Biochemist: The nanobody covers a patch of its target where a loop rich in acidic residues meets the face of some strands and the edge of a helix. The target is a gamma-butyrobetaine hydroxylase-like N-terminal domain-containing protein from bacteria. These are the two chains, each numbered sequentially from its first residue.

Target sequence: MQQVYWPTELRLSADKRTLAVAFDDGARYSLDAEYLRVMSPSAEVKGHAPDQKKTVAGKKSVMILAVDPVGNYAVRLQFDDMHDTGLYTWDLLRDLGARRDRHWGEYLEELAAKGLSR

Starting nanobody sequence: QVQLQESGGGLVQAGGSLRLSCAASGNISSIKNMGWYRQAPGKEREFVAGILRRGIIYADSVKGRFTISRDNAKNTVYLQMNSLKPEDTAVYYCAARSRTNDDLYWGQGTQVTVSS

What does each part of that patch offer a binder?

Structural biologist: The target's loop D80 to D84 offers negative charge, with M82 as a greasy spot and H83 beside it. The strands add L65, A66, D68, R76 and Q78, and the helix adds R37 and E44. On the nanobody, CDR1 residue N33 hydrogen-bonds to the backbone of target M82 and to D84. CDR2 lies over the strands: L52 touches M82, R54 pairs with D68, and I57 rests on L65. In CDR3, R97 pairs with D81, and D102 pairs with R37. Framework residues Y37, E44 and F47 fill in around the edges. The structures and the binding outcomes here all come from computation, and none has been measured.

Biochemist: The first trial makes two edits in CDR2, R53H and R54T. Do they outperform the baseline at binding?

Structural biologist: No, the two designs are predicted to perform alike, so the baseline stays. R53 lies against target R76 and D84, and H53 keeps only its backbone hydrogen bond to D84. R54 gives up its salt bridge with D68, while T54 hydrogen-bonds to Q78 and D84 and touches R76. Elsewhere, L52 reaches D84, and the nanobody's own E44 loses its hydrogen bond to target S61. The new polar contacts may roughly make up for the lost charge pairing.

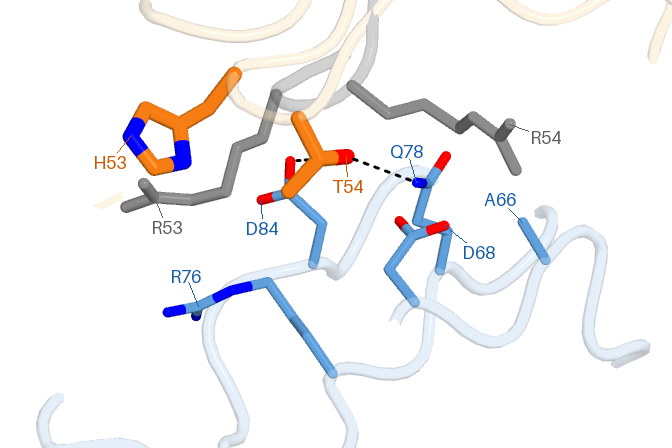
Close-up of R53H and R54T, with the old side chains in gray, the new ones in orange, and target residues A66, D68, R76, Q78 and D84 in blue. Each close-up shows one of several predicted models, with close polar atoms joined by dashes; the text counts only contacts that most of the models share.

Biochemist: The next trial takes R54 alone and trims it, R54A. Hypothetically, does that make the binder better or worse?

Structural biologist: Neither, according to the prediction, and the baseline is unchanged. R54 lies along target A66, D68 and Q78 and forms a salt bridge with D68. A54 is too short for any of that and only grazes D68 and Q78. Since removing the salt bridge makes no clear difference, it probably adds little to predicted binding, though the contacts don't show why.

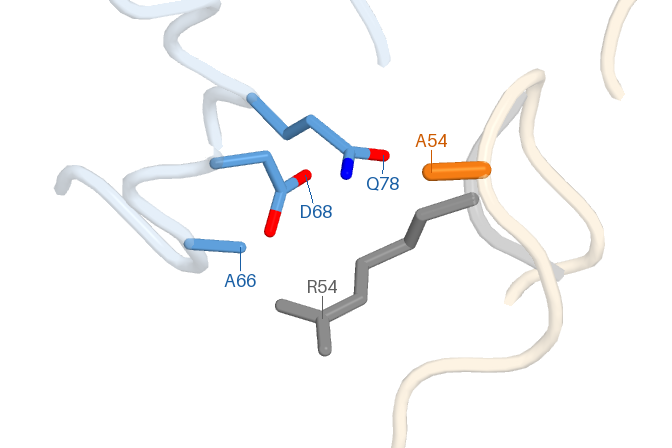
Close-up of R54A beside target residues A66, D68 and Q78.

Biochemist: Now G35E in CDR1 comes together with R53K in CDR2. True or false: the pair costs the binder some of its binding?

Structural biologist: True, and the predicted loss is large. The model no longer settles on a reliable way for the two proteins to dock, so there are no new contacts to read. The baseline remains. G35 sits close to target M82, in the middle of the acidic loop, so a bulky, negatively charged glutamate there may be repelled. R53K keeps its positive charge, which makes it the less obvious suspect, but this trial can't separate the two edits.

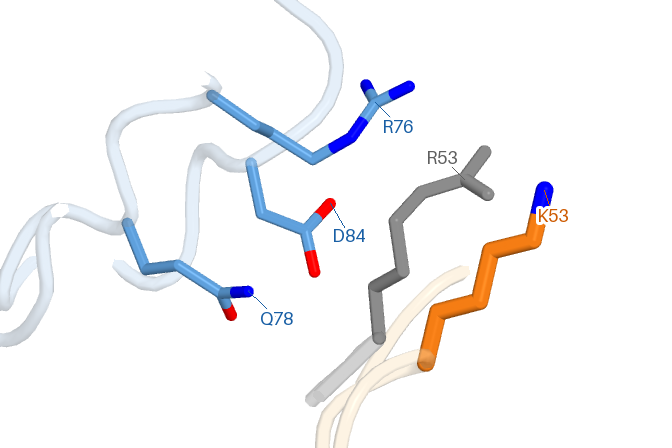
Close-up of R53K laid onto the earlier design's pose, with target residues R76, Q78 and D84.

Biochemist: The following trial pairs R53T with R99P in CDR3. How do they change the interaction with the target?

Structural biologist: They likely don't change it; predicted binding is about the same, and the baseline stands. T53 loses the arginine's side-chain contacts with R76 and D84 but keeps the backbone hydrogen bond to D84. R99 only brushes target E44 in this baseline, and P99 does the same. Nearby, R54 shifts from A66 towards R76, and D102 swaps its hydrogen bond to H83 for a backbone one to K59. The nanobody's E44 again loses S61. The backbone bond at position 53 doesn't need a particular side chain, which may be why the change is tolerated.

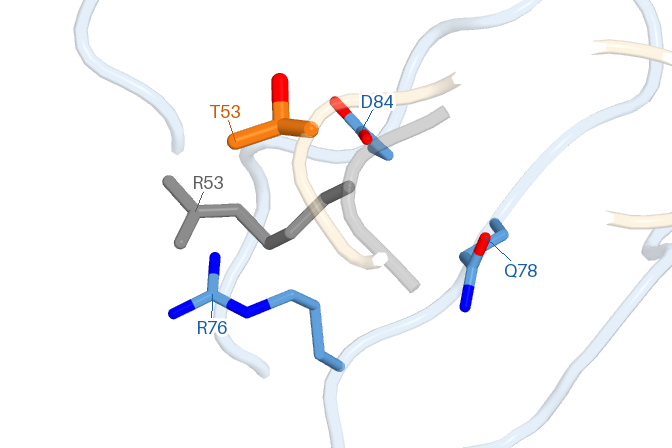
Close-up of R53T with target residues R76, Q78 and D84.

Biochemist: Two CDR3 edits come next, A95L and D103E. Do they help or hurt?

Structural biologist: They hurt, by a plain margin in the prediction, so neither is carried forward. The contacts alone wouldn't suggest it. A95 sits lightly near target M82, and L95 presses against it more fully. Y37 even gains a hydrogen bond to D80. On the other side, D103 has a slight touch on K54 that E103 loses. The larger leucine may be crowded where alanine fitted, but that is a guess, and the trial doesn't say which edit is responsible.

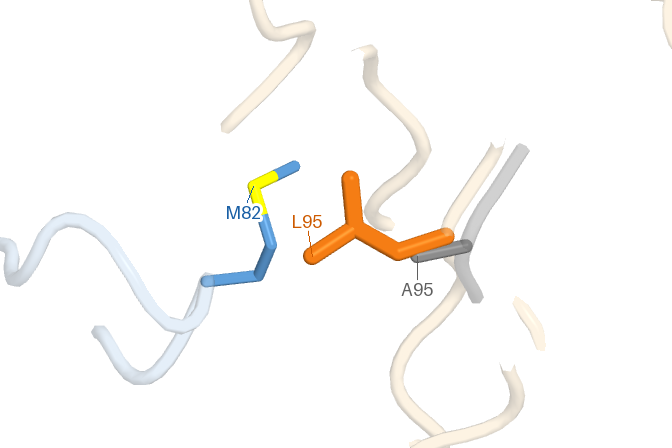
Close-up of A95L with target residue M82.

Biochemist: Then L104Y, near the end of CDR3. Is it likely to hurt the interaction?

Structural biologist: Yes, it is predicted to bind worse, and the baseline keeps its leucine. L104 lies lightly against target D81 and M82. Y104 hydrogen-bonds to the backbone of D81 and touches that residue more fully, but it loses the light contact with M82. An added hydrogen bond would normally look like a gain, so the contacts don't explain this result. The bulkier, more polar ring may simply suit the spot less well.

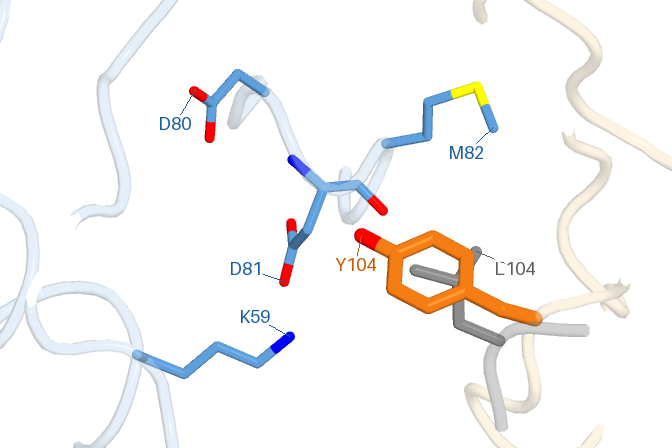
Close-up of L104Y with target residues K59, D80, D81 and M82.

Biochemist: The next trial combines N33E in CDR1 with I57M in CDR2. Does this variant outperform the baseline?

Structural biologist: No, the two are predicted to perform alike, and the baseline holds. E33 still touches target M82 but loses the hydrogen bonds N33 made to M82's backbone and to D84. M57 keeps I57's contact with L65 and adds Q78. Around them, R53 forms a salt bridge with target E44 and moves away from R76, L52 reaches D84, and F47 trades D80 for M82. The nanobody's E44 loses S61. These gains may offset the lost hydrogen bonds, so the result doesn't show that N33 is dispensable.

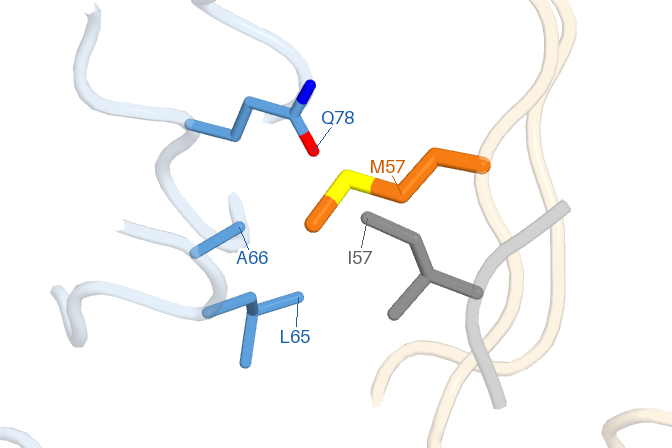
Close-up of I57M with target residues L65, A66 and Q78.

Biochemist: D103R reverses a charge in CDR3. Hypothetically, is the binder better or worse for it?

Structural biologist: Neither better nor worse in the prediction, and the baseline is kept. D103 only just reaches target K54, and R103 has no lasting contact with the target at all. A residue this far out on the edge probably has little influence, even when its charge flips.

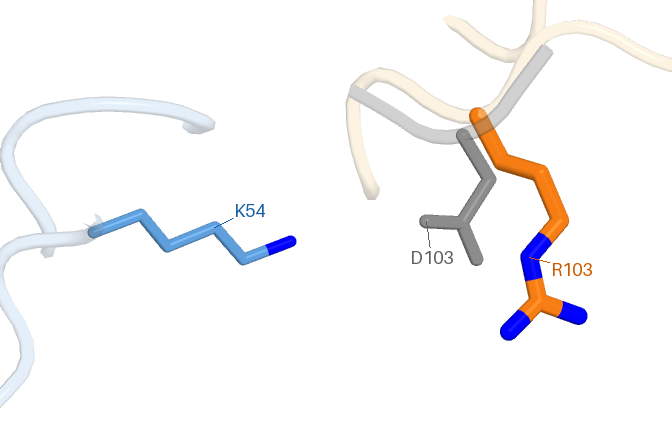
Close-up of D103R with target residue K54.

Biochemist: Next, L52P in CDR2 is joined by D102E in CDR3. True or false: binding is lost?

Structural biologist: True; predicted binding falls by a large margin, and the modelled complex has no dependable arrangement. The baseline stays. L52 supplies a greasy contact with target M82. D102 holds a salt bridge with R37, touches target E44 and hydrogen-bonds to H83. Glutamate keeps the negative charge but is longer, while proline is rigid and has a smaller side chain than leucine. Either change could disturb the fit, and the trial doesn't isolate them.

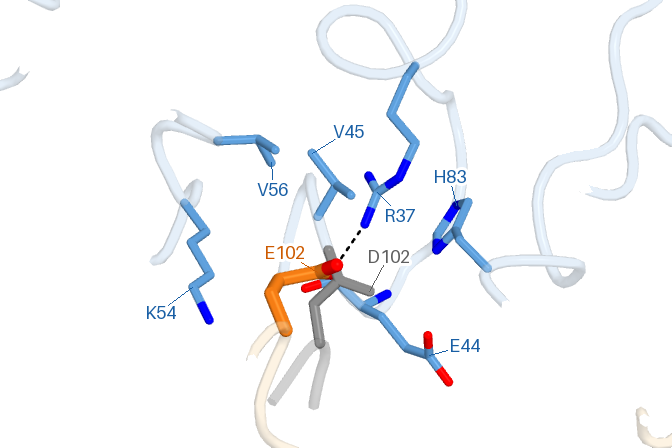
Close-up of D102E with target residues R37, E44, V45, K54, V56 and H83.

Biochemist: Position 52 changes again, to arginine, with A95D alongside. How do L52R and A95D change the interaction?

Structural biologist: They are predicted to weaken it severely, again with no pose to trust, so the baseline survives. L52 and A95 both sit near target M82. Arginine puts a charge where leucine makes a greasy contact, and D95 brings a negative charge towards a loop that already has several. Both look unfavorable, but their shares of the loss can't be told apart.

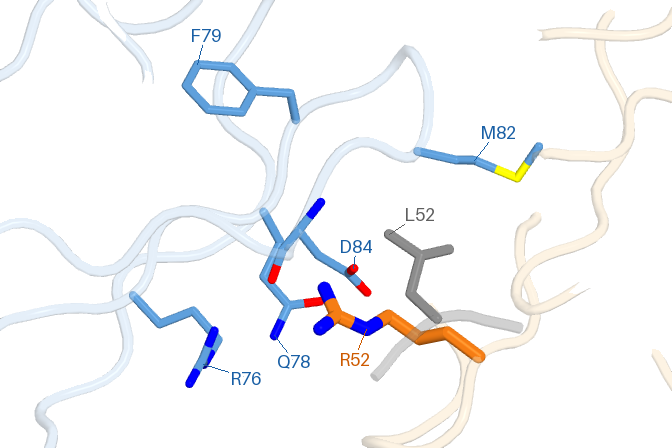
Close-up of L52R laid onto the earlier design's pose, with target residues R76, Q78, F79, M82 and D84.

Biochemist: R97Y replaces the CDR3 arginine that pairs with target D81. Does it help or hurt?

Structural biologist: It helps, by a plain margin in the prediction, and Y97 joins the baseline. R97 has a salt bridge with D81 and a hydrogen bond to its backbone, but it also sits near two positive target residues, R37 and K59. Y97 gives up the D81 contacts, keeps its hold on M82 and H83, and gains a hydrogen bond to H83. R99 now forms a salt bridge with target E44, and L104 lies more firmly on D81 and M82. An uncharged aromatic ring may suit M82 and H83 while easing the repulsion from R37 and K59.

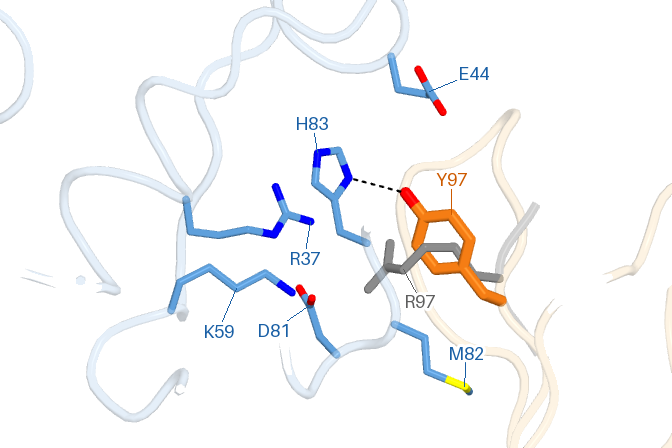
Close-up of R97Y with target residues R37, E44, K59, D81, M82 and H83.

Biochemist: With Y97 in the baseline, the next edit is Y97T. Is it likely to hurt the interaction?

Structural biologist: Yes, predicted binding gets worse, so Y97 is retained. T97 still touches target M82 but loses both the contact and the hydrogen bond with H83. The surroundings loosen too: Y37 and L104 lose M82, and R99 loses its salt bridge with target E44. Threonine is probably too small to cover what the aromatic ring covered.

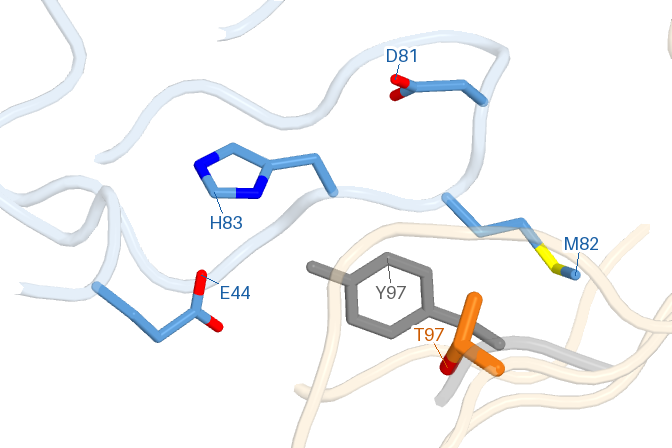
Close-up of Y97T with target residues E44, D81, M82 and H83.

Biochemist: N101L puts a greasy residue near the tip of CDR3. Does it outperform the baseline?

Structural biologist: No, the prediction has them performing alike, and N101 stays. The asparagine has no lasting contact with the target, and L101 adds only a faint touch on K54. With so little contact either way, a small effect is unsurprising.

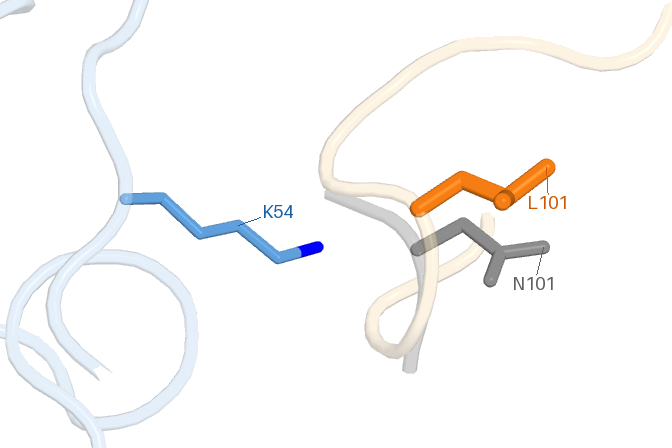
Close-up of N101L with target residue K54.

Biochemist: Two CDR2 edits now arrive together, L52F and R54L. Hypothetically, better or worse?

Structural biologist: Better, by a plain predicted margin, and both enter the baseline beside Y97. L52 touches only target M82, whereas F52 spans L65, Q78, M82 and D84. L54 gives up R54's salt bridge with D68 but still lies against D68 and Q78, and adds R76. R53 shifts from R76 to D84. The broader contact of the aromatic ring is a likely contributor, but the edits were tried only as a pair, so neither can take the credit.

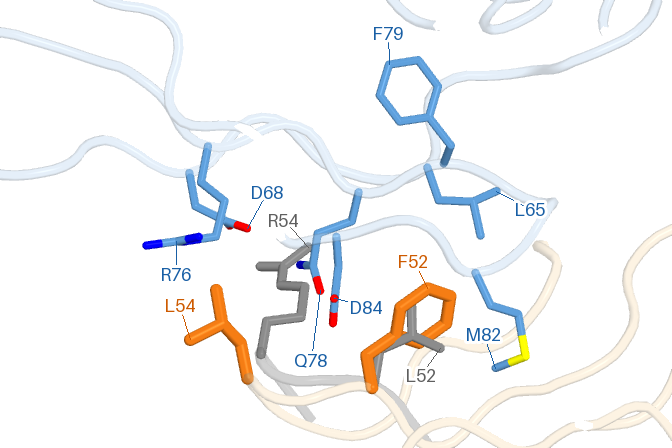
Close-up of L52F and R54L with target residues L65, D68, R76, Q78, F79, M82 and D84.

Biochemist: G35A revisits the CDR1 glycine with a much smaller change. True or false: it costs some binding?

Structural biologist: False; predicted binding is retained, without improving, so the baseline keeps G35. A35 makes a fuller contact with target M82, and F47 reaches M82 as well. Against that, D102 comes close to target E44, and the two negative charges should repel. Those effects may cancel.

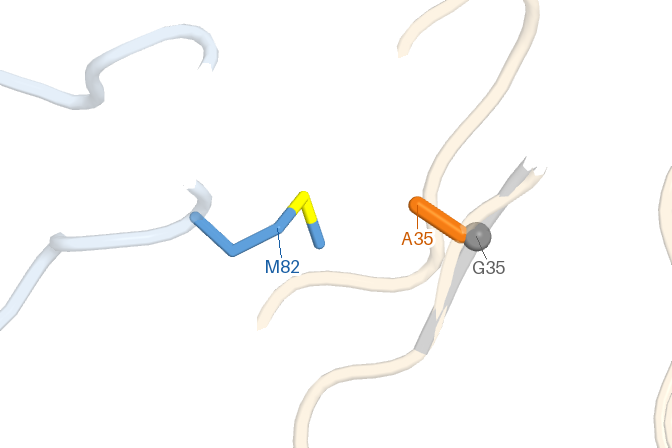
Close-up of G35A with target residue M82.

Biochemist: N33H is then paired with R99P. How do they change the interaction?

Structural biologist: They are predicted to weaken it plainly, and the baseline is unchanged. H33 keeps the hydrogen bond to M82's backbone but loses the one to D84. P99 can't form the salt bridge that R99 now has with target E44. In CDR2, F52 loses Q78, R53 loses its contact with D84's side chain, and L54 loses D68. Losing a charge pair is a plausible cause, but the two edits aren't separated.

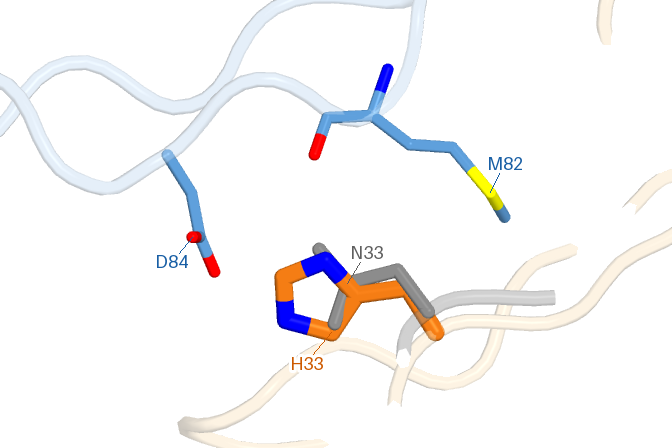
Close-up of N33H with target residues M82 and D84.

Biochemist: I51Q swaps a greasy CDR2 residue for a polar one. Does it help or hurt?

Structural biologist: Neither, really; predicted binding is about the same, and I51 remains. The isoleucine only skims target M82, and Q51 has no stable contact with the target. A side chain with so little to do at the interface probably has little to lose.

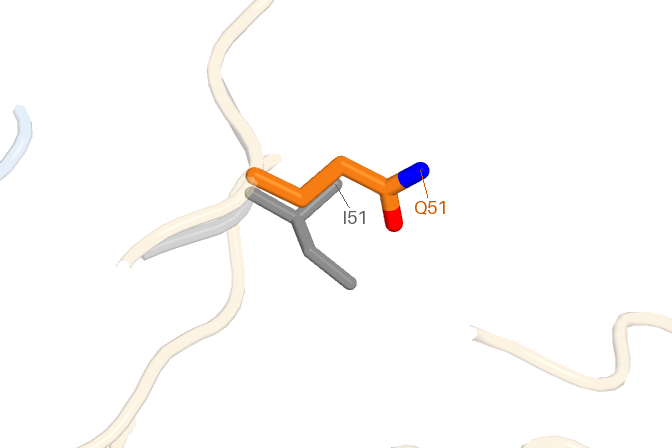
Close-up of I51Q, with no target residue near enough to be drawn.

Biochemist: Which design is the overall best, then?

Structural biologist: It is the baseline carrying L52F, R54L and R97Y, predicted to bind far better than the starting nanobody.

Final nanobody sequence: QVQLQESGGGLVQAGGSLRLSCAASGNISSIKNMGWYRQAPGKEREFVAGIFRLGIIYADSVKGRFTISRDNAKNTVYLQMNSLKPEDTAVYYCAAYSRTNDDLYWGQGTQVTVSS

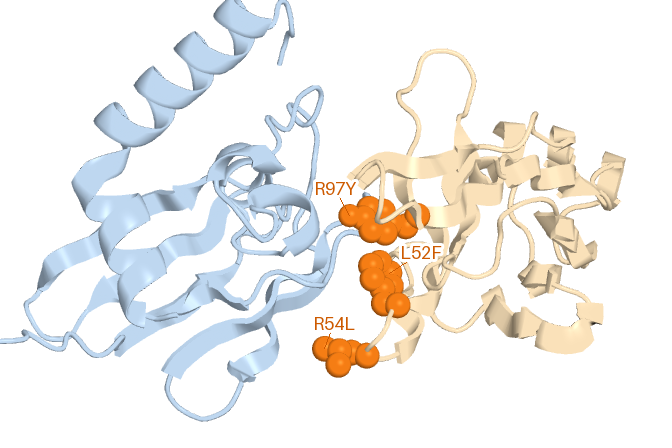
The whole final complex, with the target in pale blue, the nanobody in pale orange, and the side chains that differ from the start as orange spheres.

Biochemist: What does this target want from a binder?

Structural biologist: The predictions favor an uncharged aromatic at position 97, over target M82 and H83. Tyrosine does better there than either arginine or threonine. At 52 they favor a greasy side chain, with phenylalanine reaching across L65, Q78, M82 and D84. Proline and arginine at 52 both appear in badly failing pairs, so they are best avoided, though their partners may share the blame. Position 54 doesn't need its salt bridge with D68: alanine is tolerated, and leucine is part of a winning pair.

Around that core, the final model keeps N33 bonded to M82 and D84, R99 paired with target E44, and D102 paired with R37. Those are sensible to preserve, but no trial tests any of them alone. R99 seems to matter only once it has formed its salt bridge. L104 is favored over tyrosine. Near M82, position 35 accepts alanine, while glutamate there, like leucine or aspartate at 95, appears only in losing pairs. Positions 51, 101 and 103 look like poor places to seek gains, since the single edits tried there change little.